# Mutating a minibinder against regulatory protein RecX

Target, RecX from unclassified Bacillota: MPRVVPDDVAAAKAAALRLLAVRARTAQELERRLVRRGFSPAVAAEVLAWCQSLGYVNDELFAEDWIRNRTGSRPSGRRRIEHELREKGIHPELARRKLDELLSDEDEQARCLELARQQYARLSRLPPEVRWRRLSGFLLRRGFSPEAVHRALAQVDSGYESH

Starting binder: MSEKEETPSDLKILIRGVIKRVRRLLSKFSRNPGDPKSKRKAAILKKILKKLEAIAESPPSDQIAAVVAYMRRILRILQRIEFD

Computed backbone of the complex, before any changes:
Amino acid sequence: MPRVVPDDVAAAKAAALRLLAVRARTAQELERRLVRRGFSPAVAAEVLAWCQSLGYVNDELFAEDWIRNRTGSRPSGRRRIEHELREKGIHPELARRKLDELLSDEDEQARCLELARQQYARLSRLPPEVRWRRLSGFLLRRGFSPEAVHRALAQVDSGYESH
Amino acid sequence: MSEKEETPSDLKILIRGVIKRVRRLLSKFSRNPGDPKSKRKAAILKKILKKLEAIAESPPSDQIAAVVAYMRRILRILQRIEFD
């Protein structure tokens, strides 16, 4: 239920700042939330530009912090991170550039291996081919490349090596 | 004219909201005093909170650009603290 005058720029600025005080938001999210609250698209765009000029909205920094978070305590592969950034409204070119800059193939392989080791221990009671199949599927769903998954399986279970 | 009037009032809204967020985070990380990461985050948040409260109590009318720059830096720091 909108409680705003659609063209009230001052109210839209206040709403934007309240939203940003809660957490970081992409340009797309902020603009959509302002329109959802009843502000006109023109006012939402003006307020977004204002927030960007002040540095309160910055999709490049948002993507950087998102990638850093997804490569920390619960690692995700590059493909999943790229998908998540697109869902948040980050331009695909920007997402690819930040991923190339911040996430090397070596880093992805190392994170894939660490996650594989953790999951492999939980599957130790299963027959080998079932373990490989479940672990492979899990790592692929996390967004790791087939090459990274293959190498991780080979390192956690010497019986996997099939070439 | 209206830009200067709106900007100081808008900054008060952001500062007060950010103070609330900082207090919530400080409470969270103070519950784990044995964890070095939590202790470091709490120390950073305490310094930020003290300065934010001072700015909120007596906002400088002739240093709006400096306050804006500081708020931008704080928003980034808080995002990093929350993501890690």

All structures and outcomes here were predicted by computation, and none was measured in an experiment.

## Step 1: E6I/L11E/L75A

Binder E6 lay in the N-terminal loop without a stable partner. L11 in helix 1 grazed target Y56, and L75 in helix 3 packed against it. Predicted affinity fell sharply, so the starting design remained the template.

I6 reached target W50 and L54, but E11 and A75 made no lasting contact, and binder I13 and L14 lost their respective contacts with target R18 and A21. Removing leucines near Y56 probably cost more than I6 supplied, although the mutations were not separated.

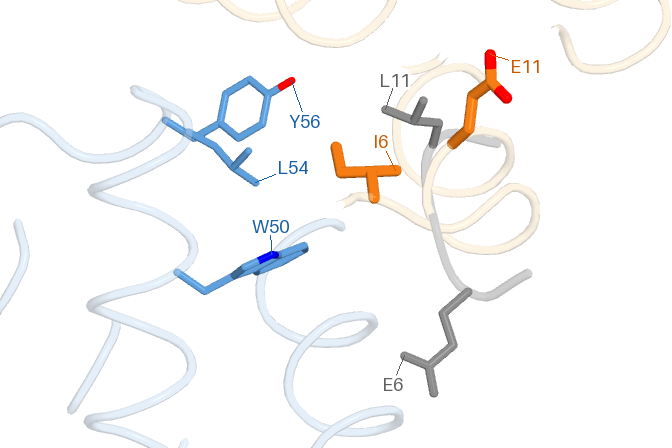
E6I and L11E near target W50, L54 and Y56, with old side chains gray, new ones orange and target residues blue. These views use one predicted model apiece and draw its polar contacts as dashes; the discussion ignores those that don't recur across predictions.

## Step 2: E5N

Binder E5, also in the loop, had no consistent contact with the target. The variant was predicted to bind much worse and was dropped. It could not be placed reliably on RecX, a result the contacts did not explain.

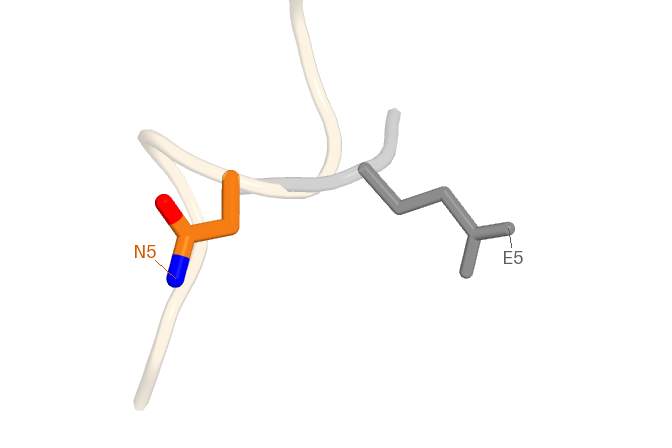
E5N overlaid on the template's pose, with no target residue near enough to draw.

## Step 3: D10N

In binder helix 1, D10 lightly brushed target A10, K13, A14, L17 and W50. Swapping the acid for its amide brought a steep fall in predicted affinity, and the template stayed. The binding mode became uncertain. A negative charge near K13 may have been useful.

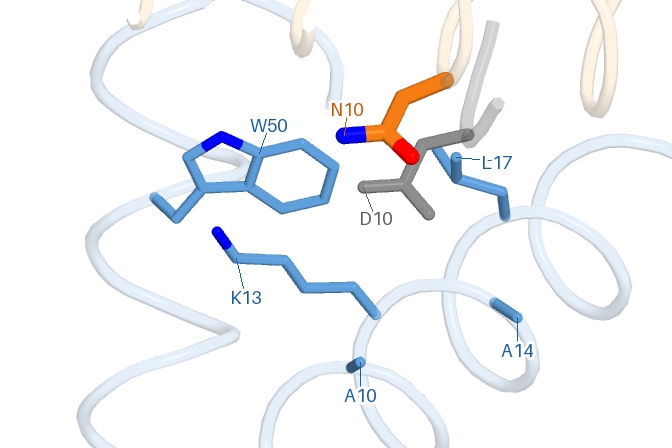
D10N beside target A10, K13, A14, L17 and W50.

## Step 4: R21K/E82N/D84I

R21 in binder helix 1 lay against target V22 and hydrogen-bonded to its backbone. Near the binder's C-terminus, E82 skimmed target V22 and D84 skimmed target N69. This combination was predicted to bind far worse and was set aside.

No dependable complex emerged. Lysine might not have reproduced arginine's hydrogen bond, but any of the mutations could have been responsible.

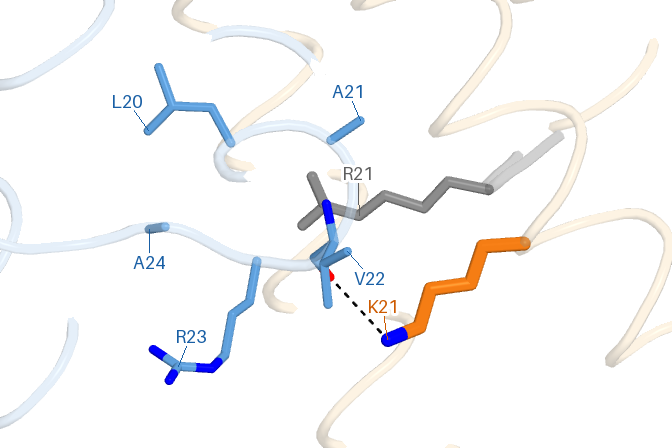
R21K beside target residues L20 through A24.

## Step 5: R72I/R76M/R80D

Along binder helix 3, R72 hydrogen-bonded to the target's L54 backbone and rested on G55 and Y56. R76 touched target L61 and formed a salt bridge with E64, while R80 paired with target D65. Without these arginines, predicted affinity fell heavily, and the template was retained.

The variant had no well-defined placement. Losing positive charges and adding an aspartate opposite an acidic patch was a plausible cause.

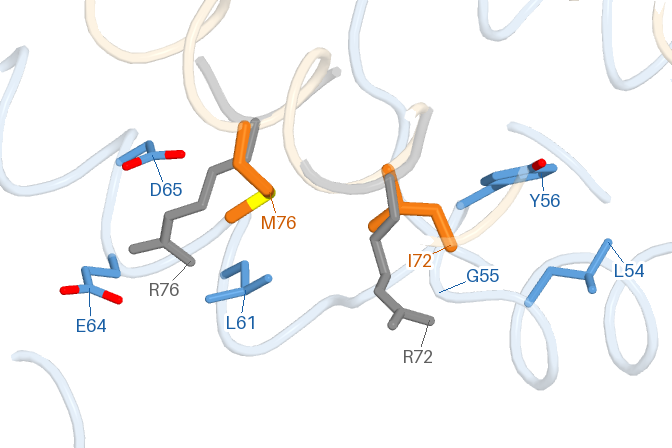
R72I and R76M overlaid on the template's pose near target L54, G55, Y56, L61, E64 and D65.

## Step 6: E82I

Binder E82, late in helix 3, made only glancing contact with target V22. Much worse binding was predicted, and E82 was kept. The model found no convincing arrangement, which so slight a contact could not explain. Such sensitivity to peripheral changes suggested that the starting interface was marginal.

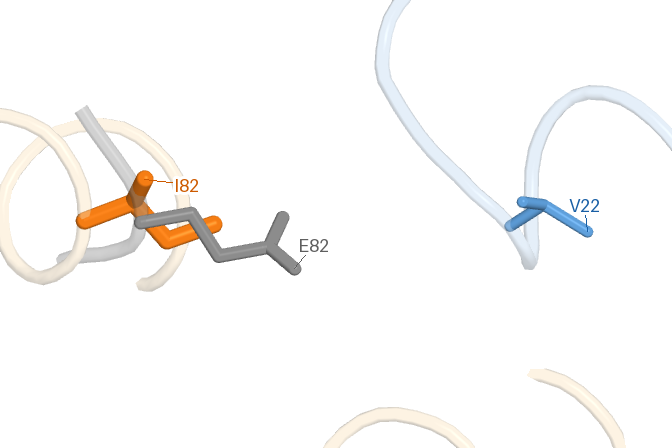
E82I overlaid on the template's pose near target V22.

## Step 7: L14I/R21I/R80L

L14 in binder helix 1 nestled among target L17, A21 and Y56. Binder R21 held the target's V22 backbone, and R80 paired with target D65. Predicted affinity fell a long way, leaving the template unchanged.

The new contacts could not be read with confidence. Neither I21 nor L80 could offer arginine's polar interactions, and the β-branched I14 may have fitted poorly, but their shares of the loss were unknown.

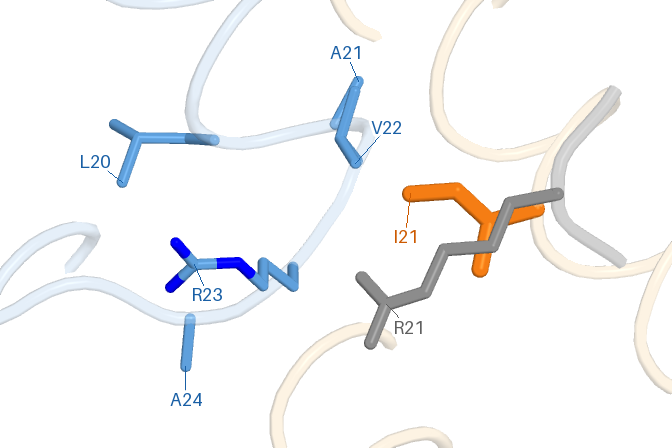
R21I overlaid on the template's pose near target residues L20 through A24.

## Step 8: E3A/D10E/F83L

Binder E3 had no regular partner in the loop, and D10 sat loosely by target K13 and its neighbors. F83 in helix 3 lay against target D65, W66 and N69, with its backbone hydrogen-bonded to N69. Predicted affinity rose, and this variant became the template.

A3 remained free, L83 preserved the contacts of F83, and E10 now packed against target K13. Glutamate's longer reach with the same charge may have helped, consistent with the loss from D10N, although no mutation was tested alone.

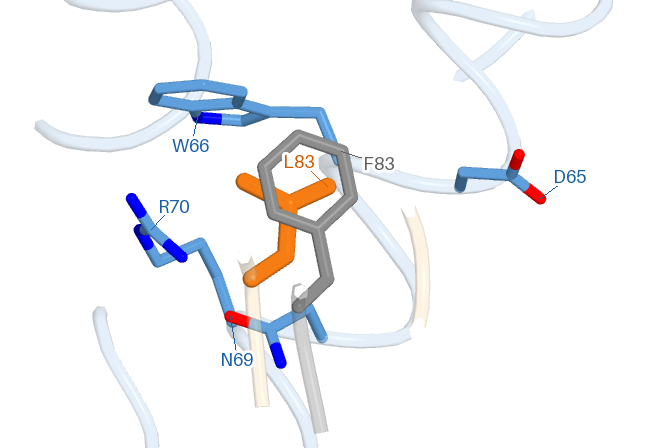
F83L beside target D65, W66, N69 and R70.

## Step 9: E6I

In the new template, binder E6 rested on target W50. The isoleucine variant was predicted to bind better and was carried forward.

I6 covered both W50 and L54, a hydrophobic patch that probably suited it better than a carboxylate. Binder V68 gained a backbone hydrogen bond to target Y56, while binder E10 left target K13 and Q79 lost its hydrogen bond to target D65. In hindsight, the loss in step 1 more likely came from L11E or L75A, though that template differed.

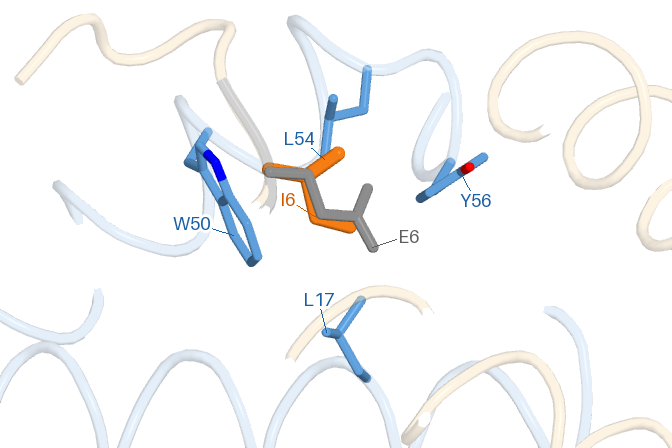
E6I among target L17, W50, L54 and Y56.

## Step 10: A3Y

Binder A3 now made a backbone hydrogen bond to target S53. Tyrosine left predicted affinity about the same and was not adopted. Y3 had no persistent contact, suggesting that the bond contributed little.

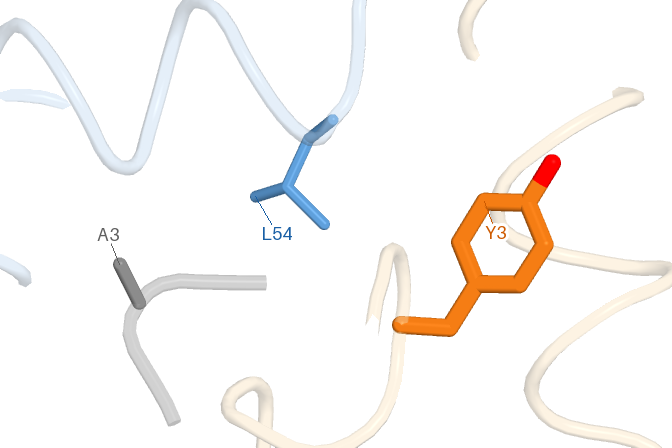
A3Y near target L54, with the template overlaid on the variant's pose.

## Step 11: K4M/V68A/D84E

In the binder's terminal loops, K4 brushed target W50, S53 and L54, and D84 brushed target N69. V68 in helix 3 packed against target Y56 and bonded to it through the backbone. Predicted affinity hardly moved, so the template stood.

M4 settled on W50, A68 kept only the hydrogen bond, and E84 stayed peripheral. Binder E10 also gained contact with target L17. Small gains and losses may have canceled.

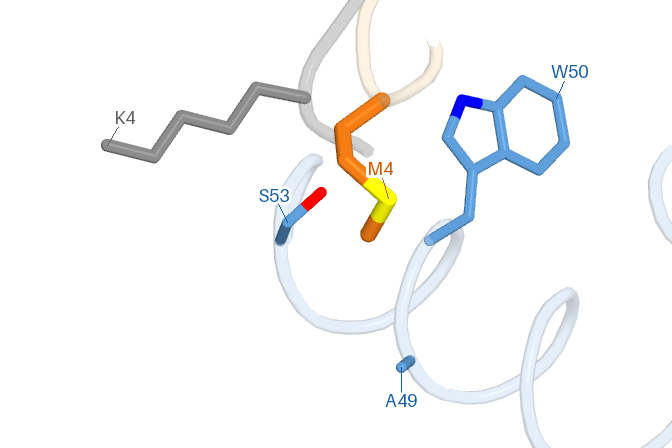
K4M beside target A49, W50 and S53.

## Step 12: L75Q

Binder L75 sat against target Y56. With glutamine there, the design was predicted to bind worse, and leucine was retained.

Q75 still touched Y56 and also reached target A24. However, binder Q79 lost contact with A24, L83 lost contact with target D65, and R21 lost a hydrogen bond to the target's A21 backbone. A polar amide probably suited this hydrophobic spot less well and disturbed the wider fit.

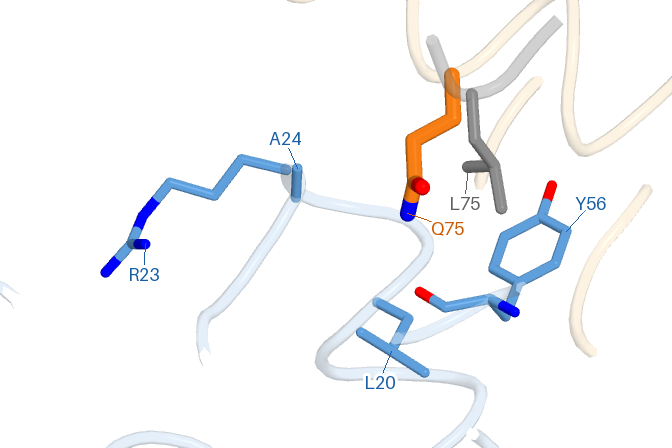
L75Q among target L20, R23, A24 and Y56.

## Step 13: K12E/A56L/P59D

Binder K12 in helix 1, A56 in helix 2 and P59 in a loop had no sustained contact with RecX. The variant was predicted to bind about as well as the template and was not kept. Its new residues were equally uninvolved, which probably explained the tolerance.

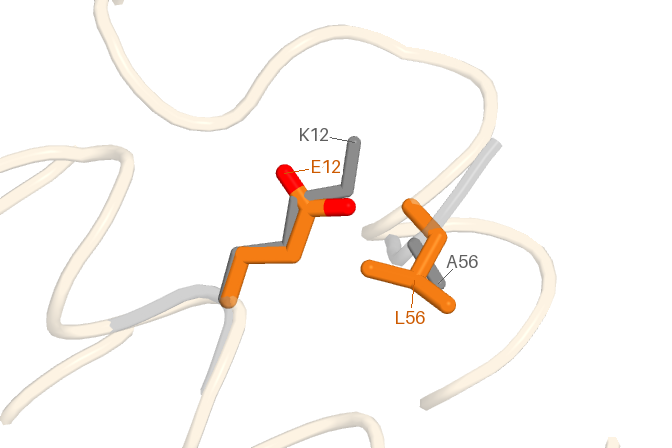
K12E and A56L, with no target residue near enough to draw.

## Step 14: R24W/R72K/R76Q

R24 in binder helix 1 grazed target V22. R72 engaged target L54, G55 and Y56, while R76 lay on target L61 and D65, now forming its salt bridge with D65. Predicted affinity was essentially unchanged, and the template remained.

W24 found no partner, K72 kept G55 and Y56 without the L54 hydrogen bond, and Q76 kept only L61. Binder R21 also lost contact with target R23. The polar bonds at 72 and 76 thus appeared dispensable here, perhaps because, unlike in step 5, a charge at 72 and R80 both survived.

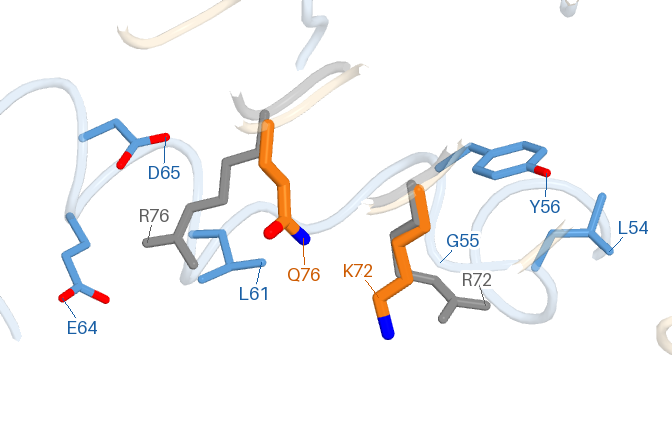
R72K and R76Q near target L54, G55, Y56, L61, E64 and D65.

## Step 15: L75N/R76Q/L83Y

In binder helix 3, L75 contacted target Y56, R76 engaged L61 and D65, and L83 covered D65, W66 and N69. A large fall in predicted affinity followed, and the variant was discarded.

N75 only skimmed target A24, Q76 scarcely reached L61, and Y83 retained only packing against N69. Binder R72 gained a backbone hydrogen bond to Y56, but R21 lost its bond to target A21. Since R76Q had been tolerated in step 14, the leucine replacements were the likelier causes.

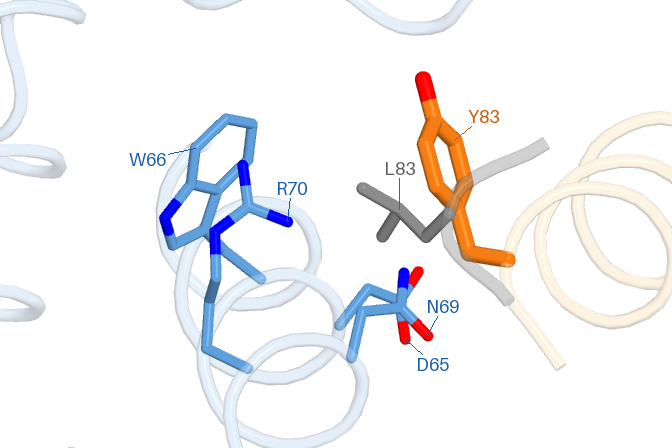
L83Y beside target D65, W66, N69 and R70.

## Step 16: L11M

Binder L11 lay at the fringe of target Y56. Methionine made no appreciable difference to predicted affinity and was not adopted. M11 touched Y56 just as lightly, so either nonpolar side chain seemed adequate.

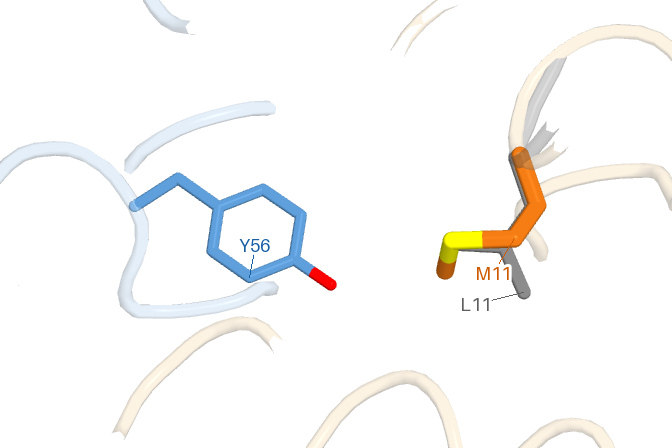
L11M near target Y56.

## The final design and what RecX favored

The best design carried E3A/E6I/D10E/F83L and was predicted to bind far better than the start, with a confidently modeled interface.

Final binder: MSAKEITPSELKILIRGVIKRVRRLLSKFSRNPGDPKSKRKAAILKKILKKLEAIAESPPSDQIAAVVAYMRRILRILQRIELD

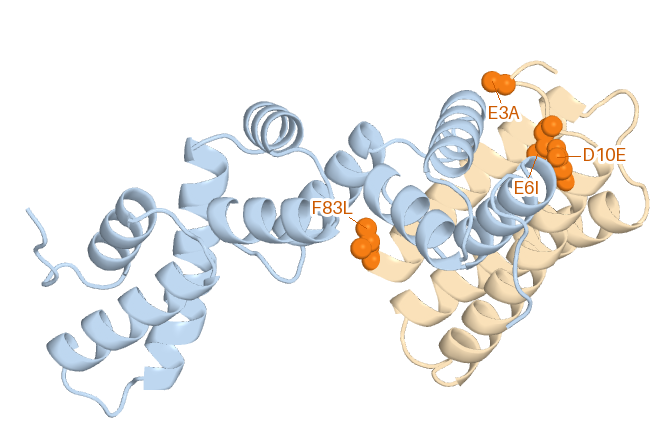
The final complex, with RecX pale blue, the binder pale orange and side chains differing from the start as orange spheres.

The predictions favored hydrophobic cover for the target's aromatic residues: binder I6 on W50 and neighboring L54, and binder L14, M71 and L75 around Y56. Isoleucine at 6 and leucine at 75 had the clearest support, from single mutations. Binder I13 and V18, never varied, covered target A14 and A21, while leucine or phenylalanine at 83 fitted against target W66 and N69.

Around this core, the favored designs kept an acid at binder position 10, arginine at 21 for the target's V22 backbone, and positive charge on helix 3 facing target D65. The evidence for the arginines came only from combined mutations.

The predictions argued against small or polar residues at binder position 75 and against stripping the charge from 72, 76 and 80 together. E5N and E82I were also disfavored in the starting design, for reasons the contacts did not reveal.